Engineer: The target is an RNA-binding protein from Alphaproteobacteria, or possibly one domain of it, and the binder is a 63-residue minibinder.

Target sequence: MRMCGVTRERYPQGALLRFVKGPDGVLVEDVSGRLPGHGVYVVPTVDDIGRLLKKNASAADLETVIRRCGVALSRRFLEGLGLARRAGVIRRGLRELEGLLDAGERPFLIVATDVAANTRQKLEGLLHRYRVDGWVEMLDSETLGAACGWSQTVILAVNDPGLVQRLKSDAARWRMFHHPEQGMPVGS

Starting binder: MVRYSELNDAERADLAQILRFFGIQYAEYAGEGDDEQAEITARRAVRSLEAFERRVERRLRSE

A model of the two together, with the target as the first chain:
Amino acid sequence: MRMCGVTRERYPQGALLRFVKGPDGVLVEDVSGRLPGHGVYVVPTVDDIGRLLKKNASAADLETVIRRCGVALSRRFLEGLGLARRAGVIRRGLRELEGLLDAGERPFLIVATDVAANTRQKLEGLLHRYRVDGWVEMLDSETLGAACGWSQTVILAVNDPGLVQRLKSDAARWRMFHHPEQGMPVGS
Amino acid sequence: MVRYSELNDAERADLAQILRFFGIQYAEYAGEGDDEQAEITARRAVRSLEAFERRVERRLRSE
């Protein structure tokens, strides 16, 4: 659990975005947690990031920081998909998904934002039959496919516990950044 | 010019942090092909190292 430097509420650390003040006093986003120094953490919405920069008197341009955060959050998630592909723990499409569900597995599901209505309906029916609660909807099919070295891909299923934990955390931050009205789970 | 042997432990840690911070940030932007941010990062690194050297020189003169 970590305290958000703006809201002062506590969240799972994977739900927050780390910023590090550089040696020159400029706050820099640190999505991967690699930058050395004292980290400050924030709920990854545009509003909260802006408040953090102002509270810390950073000279960083907000528009530039927001653009970089968006790129970095997407890249972090896509890197996780690439790792899953290289590890052989990712499947694509309804047929492969049904095979996993029928074998008793419950994978982490990612669905492209441009999924066609008929494919969405088939997916919903499949998940209802196997009592699966839902999926994460993010990024378009071209972007998701490319991360795996594939063409356009609308449905991905990942079944490695370690990579799923990372992917869920990264997806949650991405969703808070792009769709803050949907909220973020608060740990208690 | 300040020799590495003249740095105290805290200054050696500061130097390492400067190099690591900007090295990581630069590598990320360069890997993205973001030439503008890569160049800005490099300039920030140079200015930070110059400021570091000036701080060490002031300490050495006060000792």
């Amino acid at each position: 659990m970590r305290m958000c430097g703006v809201t002062r509420e506590r969240y799972p650390q994977g739900a927050l975005l780390r910023f590090v003040k550089g040696p020159d006093g400029v706050l820099v986003e640190d999505v991967s947690g690699r930058l050395p120094g004292h980290g400050v953490y924030v709920v990854p919405t545009v509003d909260d990031i802006g408040r953090l920069l102002k509270k810390n008197a950073s000279a960083a341009d907000l528009e530039t920081v927001i653009r970089r955060c968006g790129v970095a959050l997407s890249r972090r998630f896509l890197e996780g998909l690439g790792l899953a592909r290289r590890a052989g723990v990712i499947r694509r499409g309804l047929r492969e998904l049904e095979g996993l569900l029928d074998a008793g597995e419950r994978p982490f599901l990612i669905v492209a934002t441009d999924v066609a209505a008929n494919t969405r309906q088939k997916l919903e029916g499949l998940l209802h039959r196997y009592r699966v609660d839902g999926w994460v909807e993010m990024l378009d099919s071209e972007t998701l496919g490319a991360a795996c070295g594939w063409s356009q891909t609308v449905i991905l299923a990942v079944n490695d516990p370690g990579l799923v934990q990372r992917l869920k955390s990264d997806a949650a931050r991405w969703r808070m950044f792009h769709h803050p009205e949907q909220g973020m789970p608060v740990g208690s | 010019m300040v020799r590495y042997s003249e740095l105290n432990d805290a200054e050696r840690a500061d130097l390492a942090q400067i190099l690591r911070f900007f090295g990581i940030q630069y590598a990320e932007y360069a890997g993205e092909g973001d030439d503008e941010q890569a160049e800005i990062t490099a300039r920030r690194a140079v200015r930070s190292l110059e400021a570091f050297e000036r701080r060490v020189e002031r300490r050495l003169r006060s000792e």

What does the site look like?

Analyst: The target offers strand residues including Val20, Val26 and Val28, loops carrying Pro23, Asp24, Arg34, Leu35 and Pro36, and a helical stretch with Arg67, Arg68 and Arg75. All structures and binding effects here are computed from models, not measured.

Engineer: The first step changes binder Arg20 to Gln and Arg44 to Ile. What happens?

Analyst: The pair is predicted to impair binding, so the parent sequence stays. Arg20, in the first helix, lies against target Pro36. Arg44, in the second, forms a salt bridge with target Asp24 and touches Val26. Ile cannot pair with an acid, but the variant has no reliable modelled placement, so its contacts are unknown.

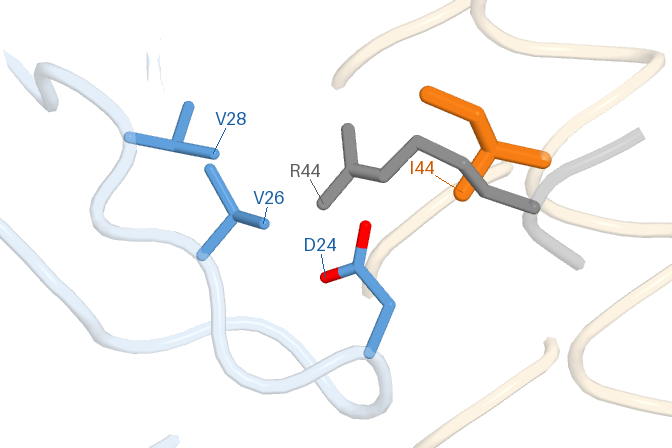
Binder Arg44 to Ile near target Asp24, Val26 and Val28, with the old side chain gray, the new one orange and target residues blue. Here and below, any dashes link polar atoms that lie close in one sampled model; only those that persist from model to model count as bonds in the text.

Engineer: What about Arg12 to Lys with Gln37 to Ser?

Analyst: That is predicted to be advantageous, and both edits enter the parent sequence. Neither Arg nor Lys at 12 holds a steady target contact. In the second helix, Gln37 hydrogen bonds to and rests against target Arg68, whereas Ser hydrogen bonds to both Arg67 and Arg68. A small hydroxyl side chain may suit these arginines, though the credit belongs to the pair.

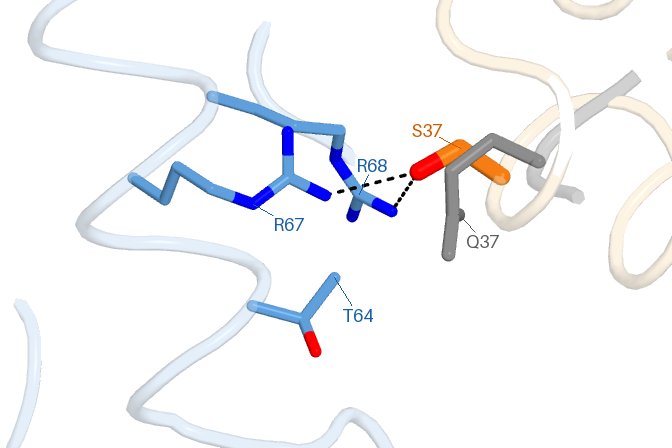
Binder Gln37 to Ser beside target Thr64, Arg67 and Arg68.

Engineer: Next come Gln17 to Lys and Phe22 to Ile.

Analyst: This variant is predicted to bind worse and is dropped. Along the first helix, Gln17 meets target Pro36 and Phe22 meets Pro23. Lys only grazes its proline, and Ile has no lasting contact. Aromatic rings sit well against proline, so losing Phe may matter, but either edit could be responsible.

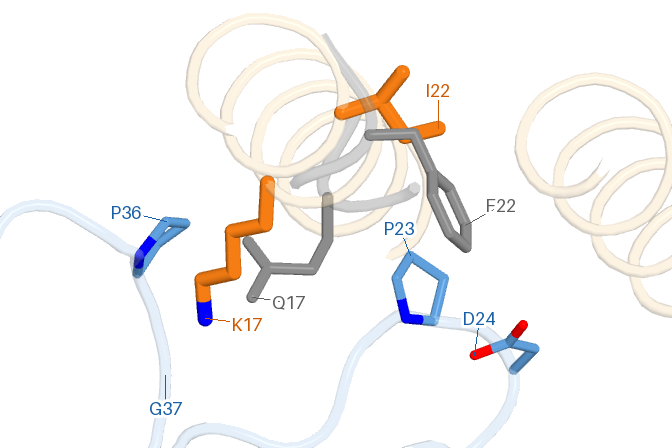
Binder Gln17 to Lys and Phe22 to Ile, with target Pro23, Asp24 and Pro36.

Engineer: And Phe21 to Met with Arg44 to Tyr?

Analyst: They are predicted to be damaging, and neither is kept. Phe21, in the first helix, nestles among target Val20, Lys21, Gly22, Pro23, Val28, Leu35 and Pro36. Met retains only Val20, Gly22 and Val28. Tyr44 leaves Asp24 and Val26 for target Ala60 and the backbone of Asp61. The binder shifts and other contacts rearrange, suggesting that one or both original residues hold it in place.

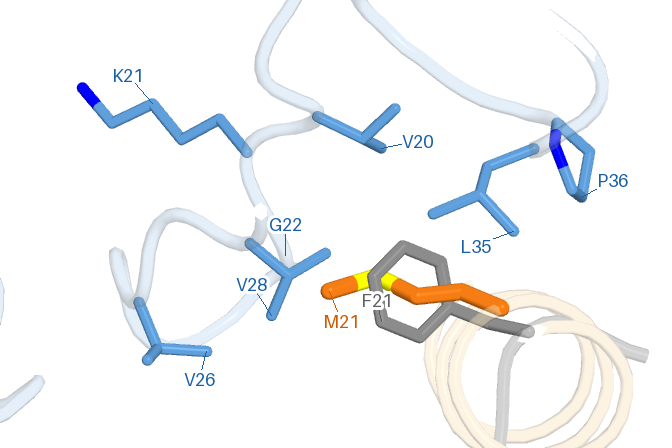
Binder Phe21 to Met among target Val20, Val28, Leu35 and Pro36.

Engineer: What does Arg44 to Ser do alone?

Analyst: It is predicted to impair binding, so Arg stays. Ser scarcely reaches target Asp24, and both the salt bridge and the Val26 contact disappear. This single edit suggests the position needs length and positive charge.

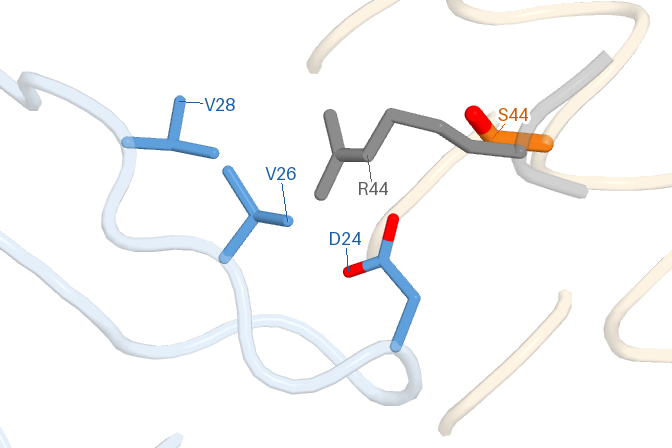
Binder Arg44 to Ser near target Asp24 and Val26.

Engineer: How do Arg20 to Leu and Ile24 to Val fare?

Analyst: They are predicted to be tolerated, with no clear gain, and the parent sequence is unchanged. Leu20 still lies against target Pro36, and Val24, also in the first helix, keeps the contacts Ile makes with target Arg34 and Leu35. Nonpolar contact appears sufficient at both positions.

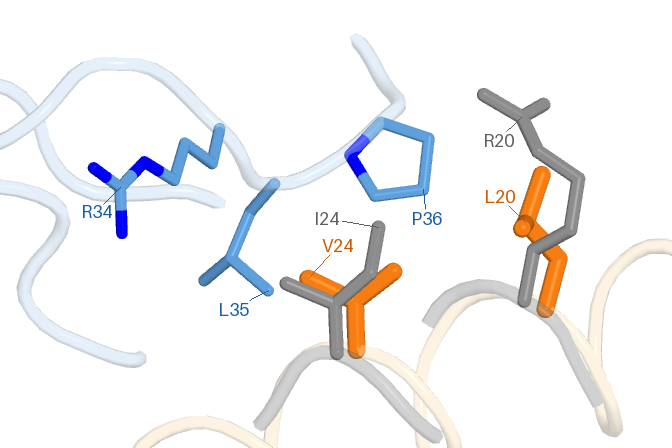
Binder Arg20 to Leu and Ile24 to Val against target Arg34, Leu35 and Pro36.

Engineer: This step combines Phe21 to Ser and Glu32 to Asp.

Analyst: Binding is predicted to be worse, and both are discarded. Ser21 touches only target Pro23 and Pro36. Asp32, at the end of the first helix, preserves Glu's salt bridge with target Arg75 but not its packing. Binder Phe22 and Gln25 gain contacts, while Ser37 loses its bond to target Arg67. Vacating the hydrophobic patch is a plausible cause, though not an isolated one.

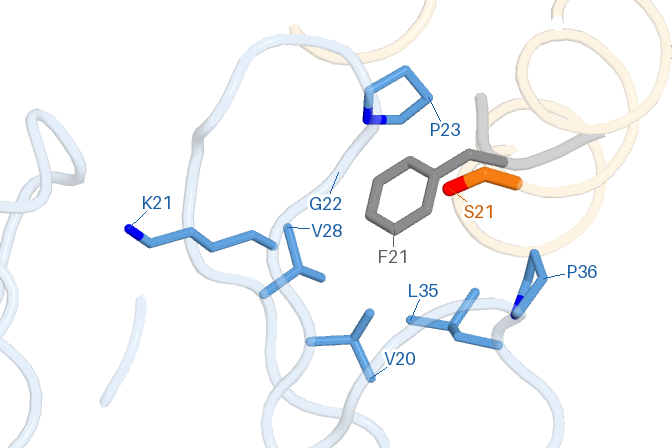
Binder Phe21 to Ser among target Val20, Pro23, Val28, Leu35 and Pro36.

Engineer: What about Ser37 to Glu?

Analyst: That edit is predicted to be damaging, so Ser remains. Glu replaces the hydrogen bonds to target Arg67 and Arg68 with salt bridges and also leans on Arg68. Those favorable-looking contacts do not explain the result. Perhaps confining and desolvating a longer, charged side chain costs more than it returns.

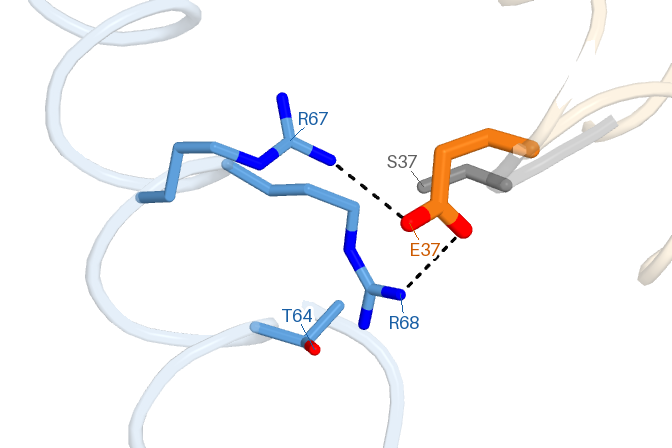
Binder Ser37 to Glu beside target Arg67 and Arg68.

Engineer: Now Gln17 to Ile with Phe21 to Tyr.

Analyst: This variant is predicted to bind far worse and is set aside. Ile17 loses target Pro36. Tyr21 keeps Gly22, Pro23, Leu35 and Pro36 but loses Val20, Lys21 and Val28. Its hydroxyl may fit poorly against the target's valines, although Ile17 could share the blame.

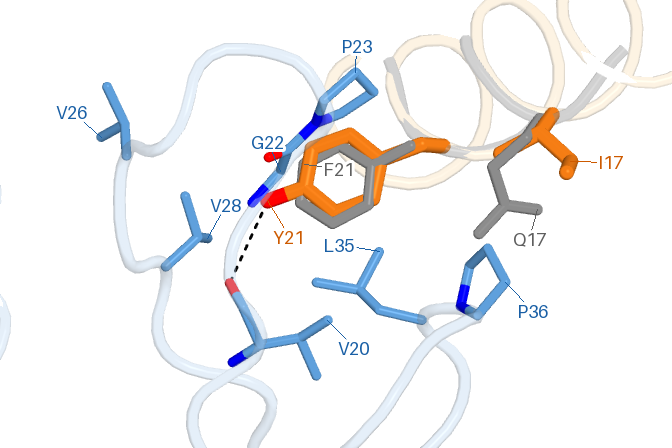
Binder Gln17 to Ile and Phe21 to Tyr, with target Val20, Pro23, Val28, Leu35 and Pro36.

Engineer: And Glu28 to Asp, with Ser37 to Gln?

Analyst: Together they are predicted to impair binding, and neither carries forward. Glu28, in the first helix, forms salt bridges with target Arg34 and Arg75, while the shorter Asp reaches only Arg34. Gln37 touches target Thr64 and bonds to Arg68 but misses Arg67. This fits a preference for a small residue at 37, without separating the edits.

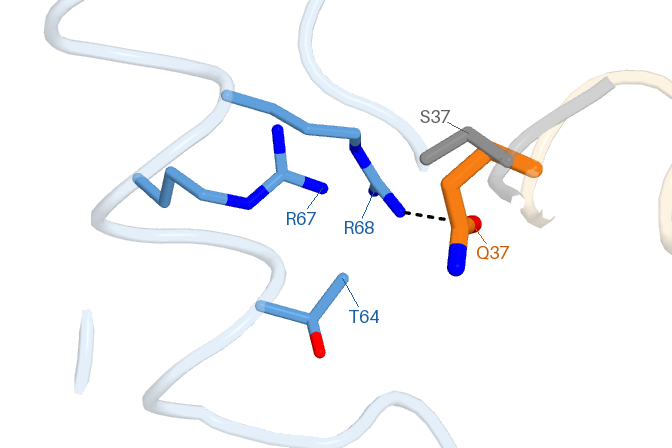
Binder Ser37 to Gln beside target Thr64, Arg67 and Arg68.

Engineer: What happens with Glu32 to Ala?

Analyst: It is predicted to improve binding and joins the parent sequence. Ala still rests against target Arg75, but the salt bridge goes, as does binder Ser37's bond to target Arg67. The contacts alone do not account for the gain. Ala favors helices, and an exposed salt bridge may be worth little.

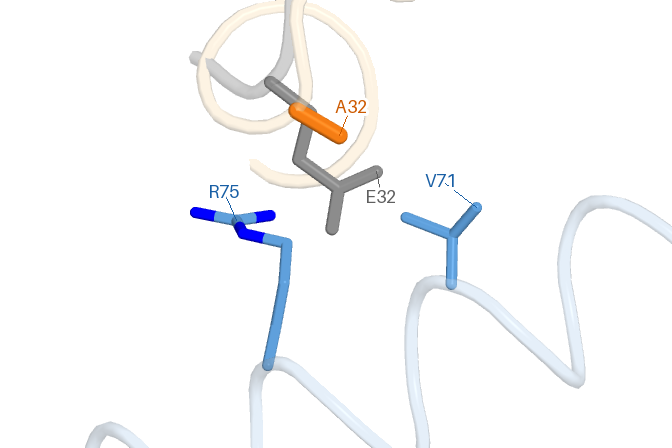
Binder Glu32 to Ala near target Val71 and Arg75.

Engineer: Next, Phe22 to Tyr and Ala32 to Thr.

Analyst: The predicted effect is about neutral, so they are not adopted. Tyr22 keeps the ring against target Pro23 and adds a hydrogen bond to Asp24, while Thr32 touches Arg75 as Ala does. The extra bond brings no evident net benefit in this pair.

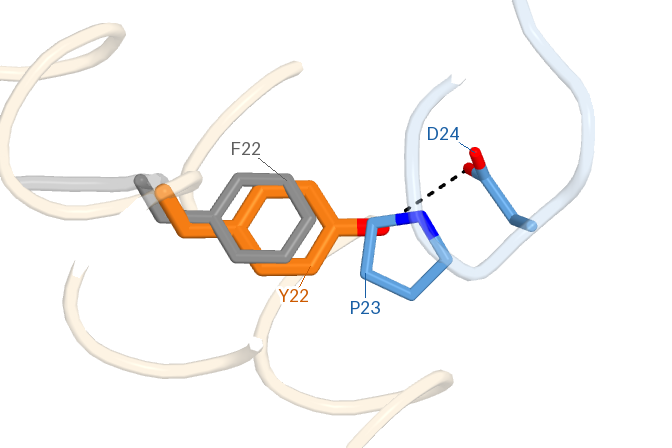
Binder Phe22 to Tyr beside target Pro23 and Asp24.

Engineer: And Ser48 to Thr?

Analyst: It is predicted to be tolerated, leaving the parent sequence as it is. Either side chain, from the second helix, only brushes target Pro23 and Asp24, so the added methyl probably has little to act on.

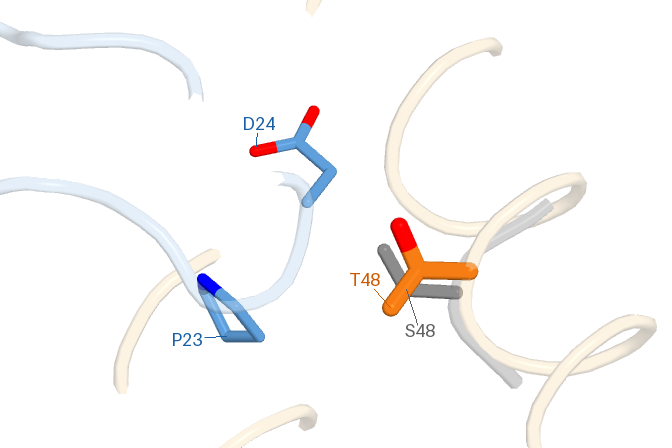
Binder Ser48 to Thr near target Pro23 and Asp24.

Engineer: What about Asp14 to Glu with Glu28 to Met?

Analyst: The combination is predicted to be advantageous, and both edits are carried forward. Position 14, in the first helix, has no persistent target contact either way. Met28 gives up Glu's salt bridge and hydrogen bond with target Arg75 and settles against Leu35. Binder Ser37 regains target Arg67, while Gln17 loses Pro36. Met may extend the hydrophobic interface, but Glu14 could also help, since Glu suits helices better than Asp.

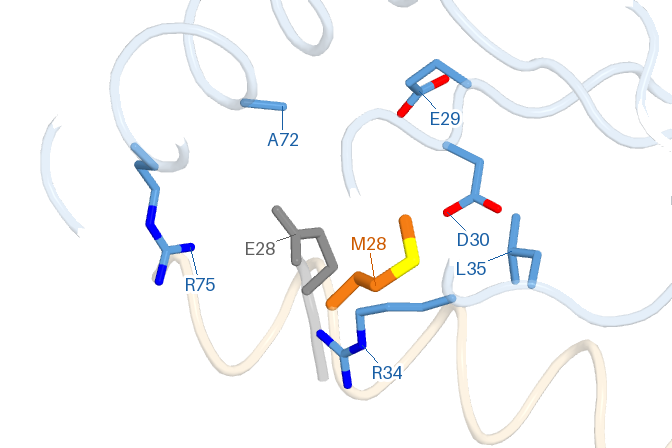
Binder Glu28 to Met near target Arg34, Leu35 and Arg75.

Engineer: How does Gln25 to Leu compare?

Analyst: Predicted binding is essentially unchanged, and Gln stays. From the first helix, Gln touches target Val28. Leu adds Leu35, and binder Met28 picks up target Arg34. More nonpolar contact evidently does not guarantee a gain.

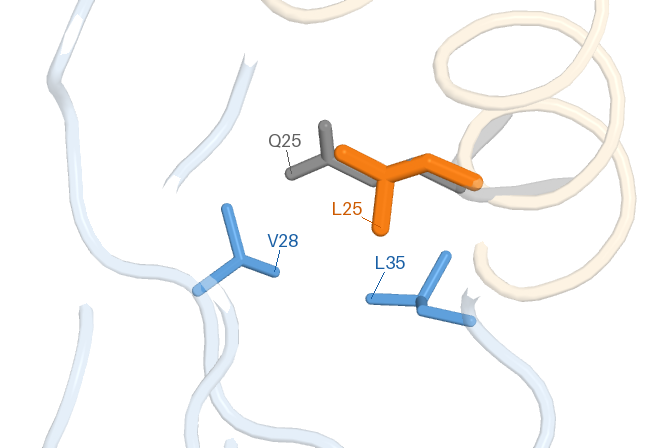
Binder Gln25 to Leu against target Val28 and Leu35.

Engineer: And Asp34 to Asn?

Analyst: The edit is predicted to be damaging and is not kept. Asp34, in the loop between the binder's helices, forms a salt bridge with target Arg67. Asn merely skims Arg68, and binder Ser37 also loses its bond to Arg67. Since Asp and Asn are similar in size, the charge is probably what matters.

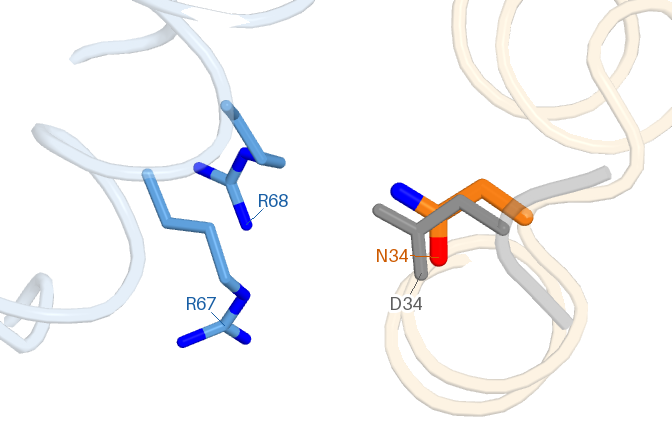
Binder Asp34 to Asn near target Arg67 and Arg68.

Engineer: Which design comes out best overall?

Analyst: The one carrying Arg12 to Lys, Asp14 to Glu, Glu28 to Met, Glu32 to Ala and Gln37 to Ser. It is predicted to bind far better than the start, with a confidently modelled interface.

Final binder: MVRYSELNDAEKAELAQILRFFGIQYAMYAGAGDDESAEITARRAVRSLEAFERRVERRLRSE

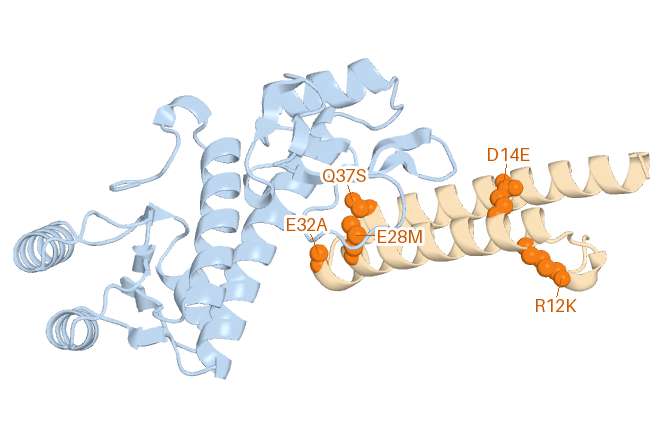
The final complex, with the target pale blue, the binder pale orange and side chains that differ from the start as orange spheres.

Engineer: So what does this target want from a binder?

Analyst: The predictions favor a hydrophobic center built around binder Phe21, among target Val20, Pro23, Val28, Leu35 and Pro36. Every variant replacing it fares worse, though each carries a second edit. Around it, they favor an aromatic ring at 22 and Ile18 against target Pro23, and nonpolar side chains at 24 and 28 against Leu35.

At the edges, they favor binder Arg44 opposite target Asp24, Asp34 and a small Ser37 by Arg67, and Ala32 against Arg75. Binder Tyr29, never varied, hydrogen bonds to target Glu29 and Arg68. Positions 20, 25 and 48 accept some variation.

The predictions argue against removing the charges at 34 and 44, or placing an acid opposite every target arginine: Glu loses to Ala at 32 and to Ser at 37, despite its salt bridges.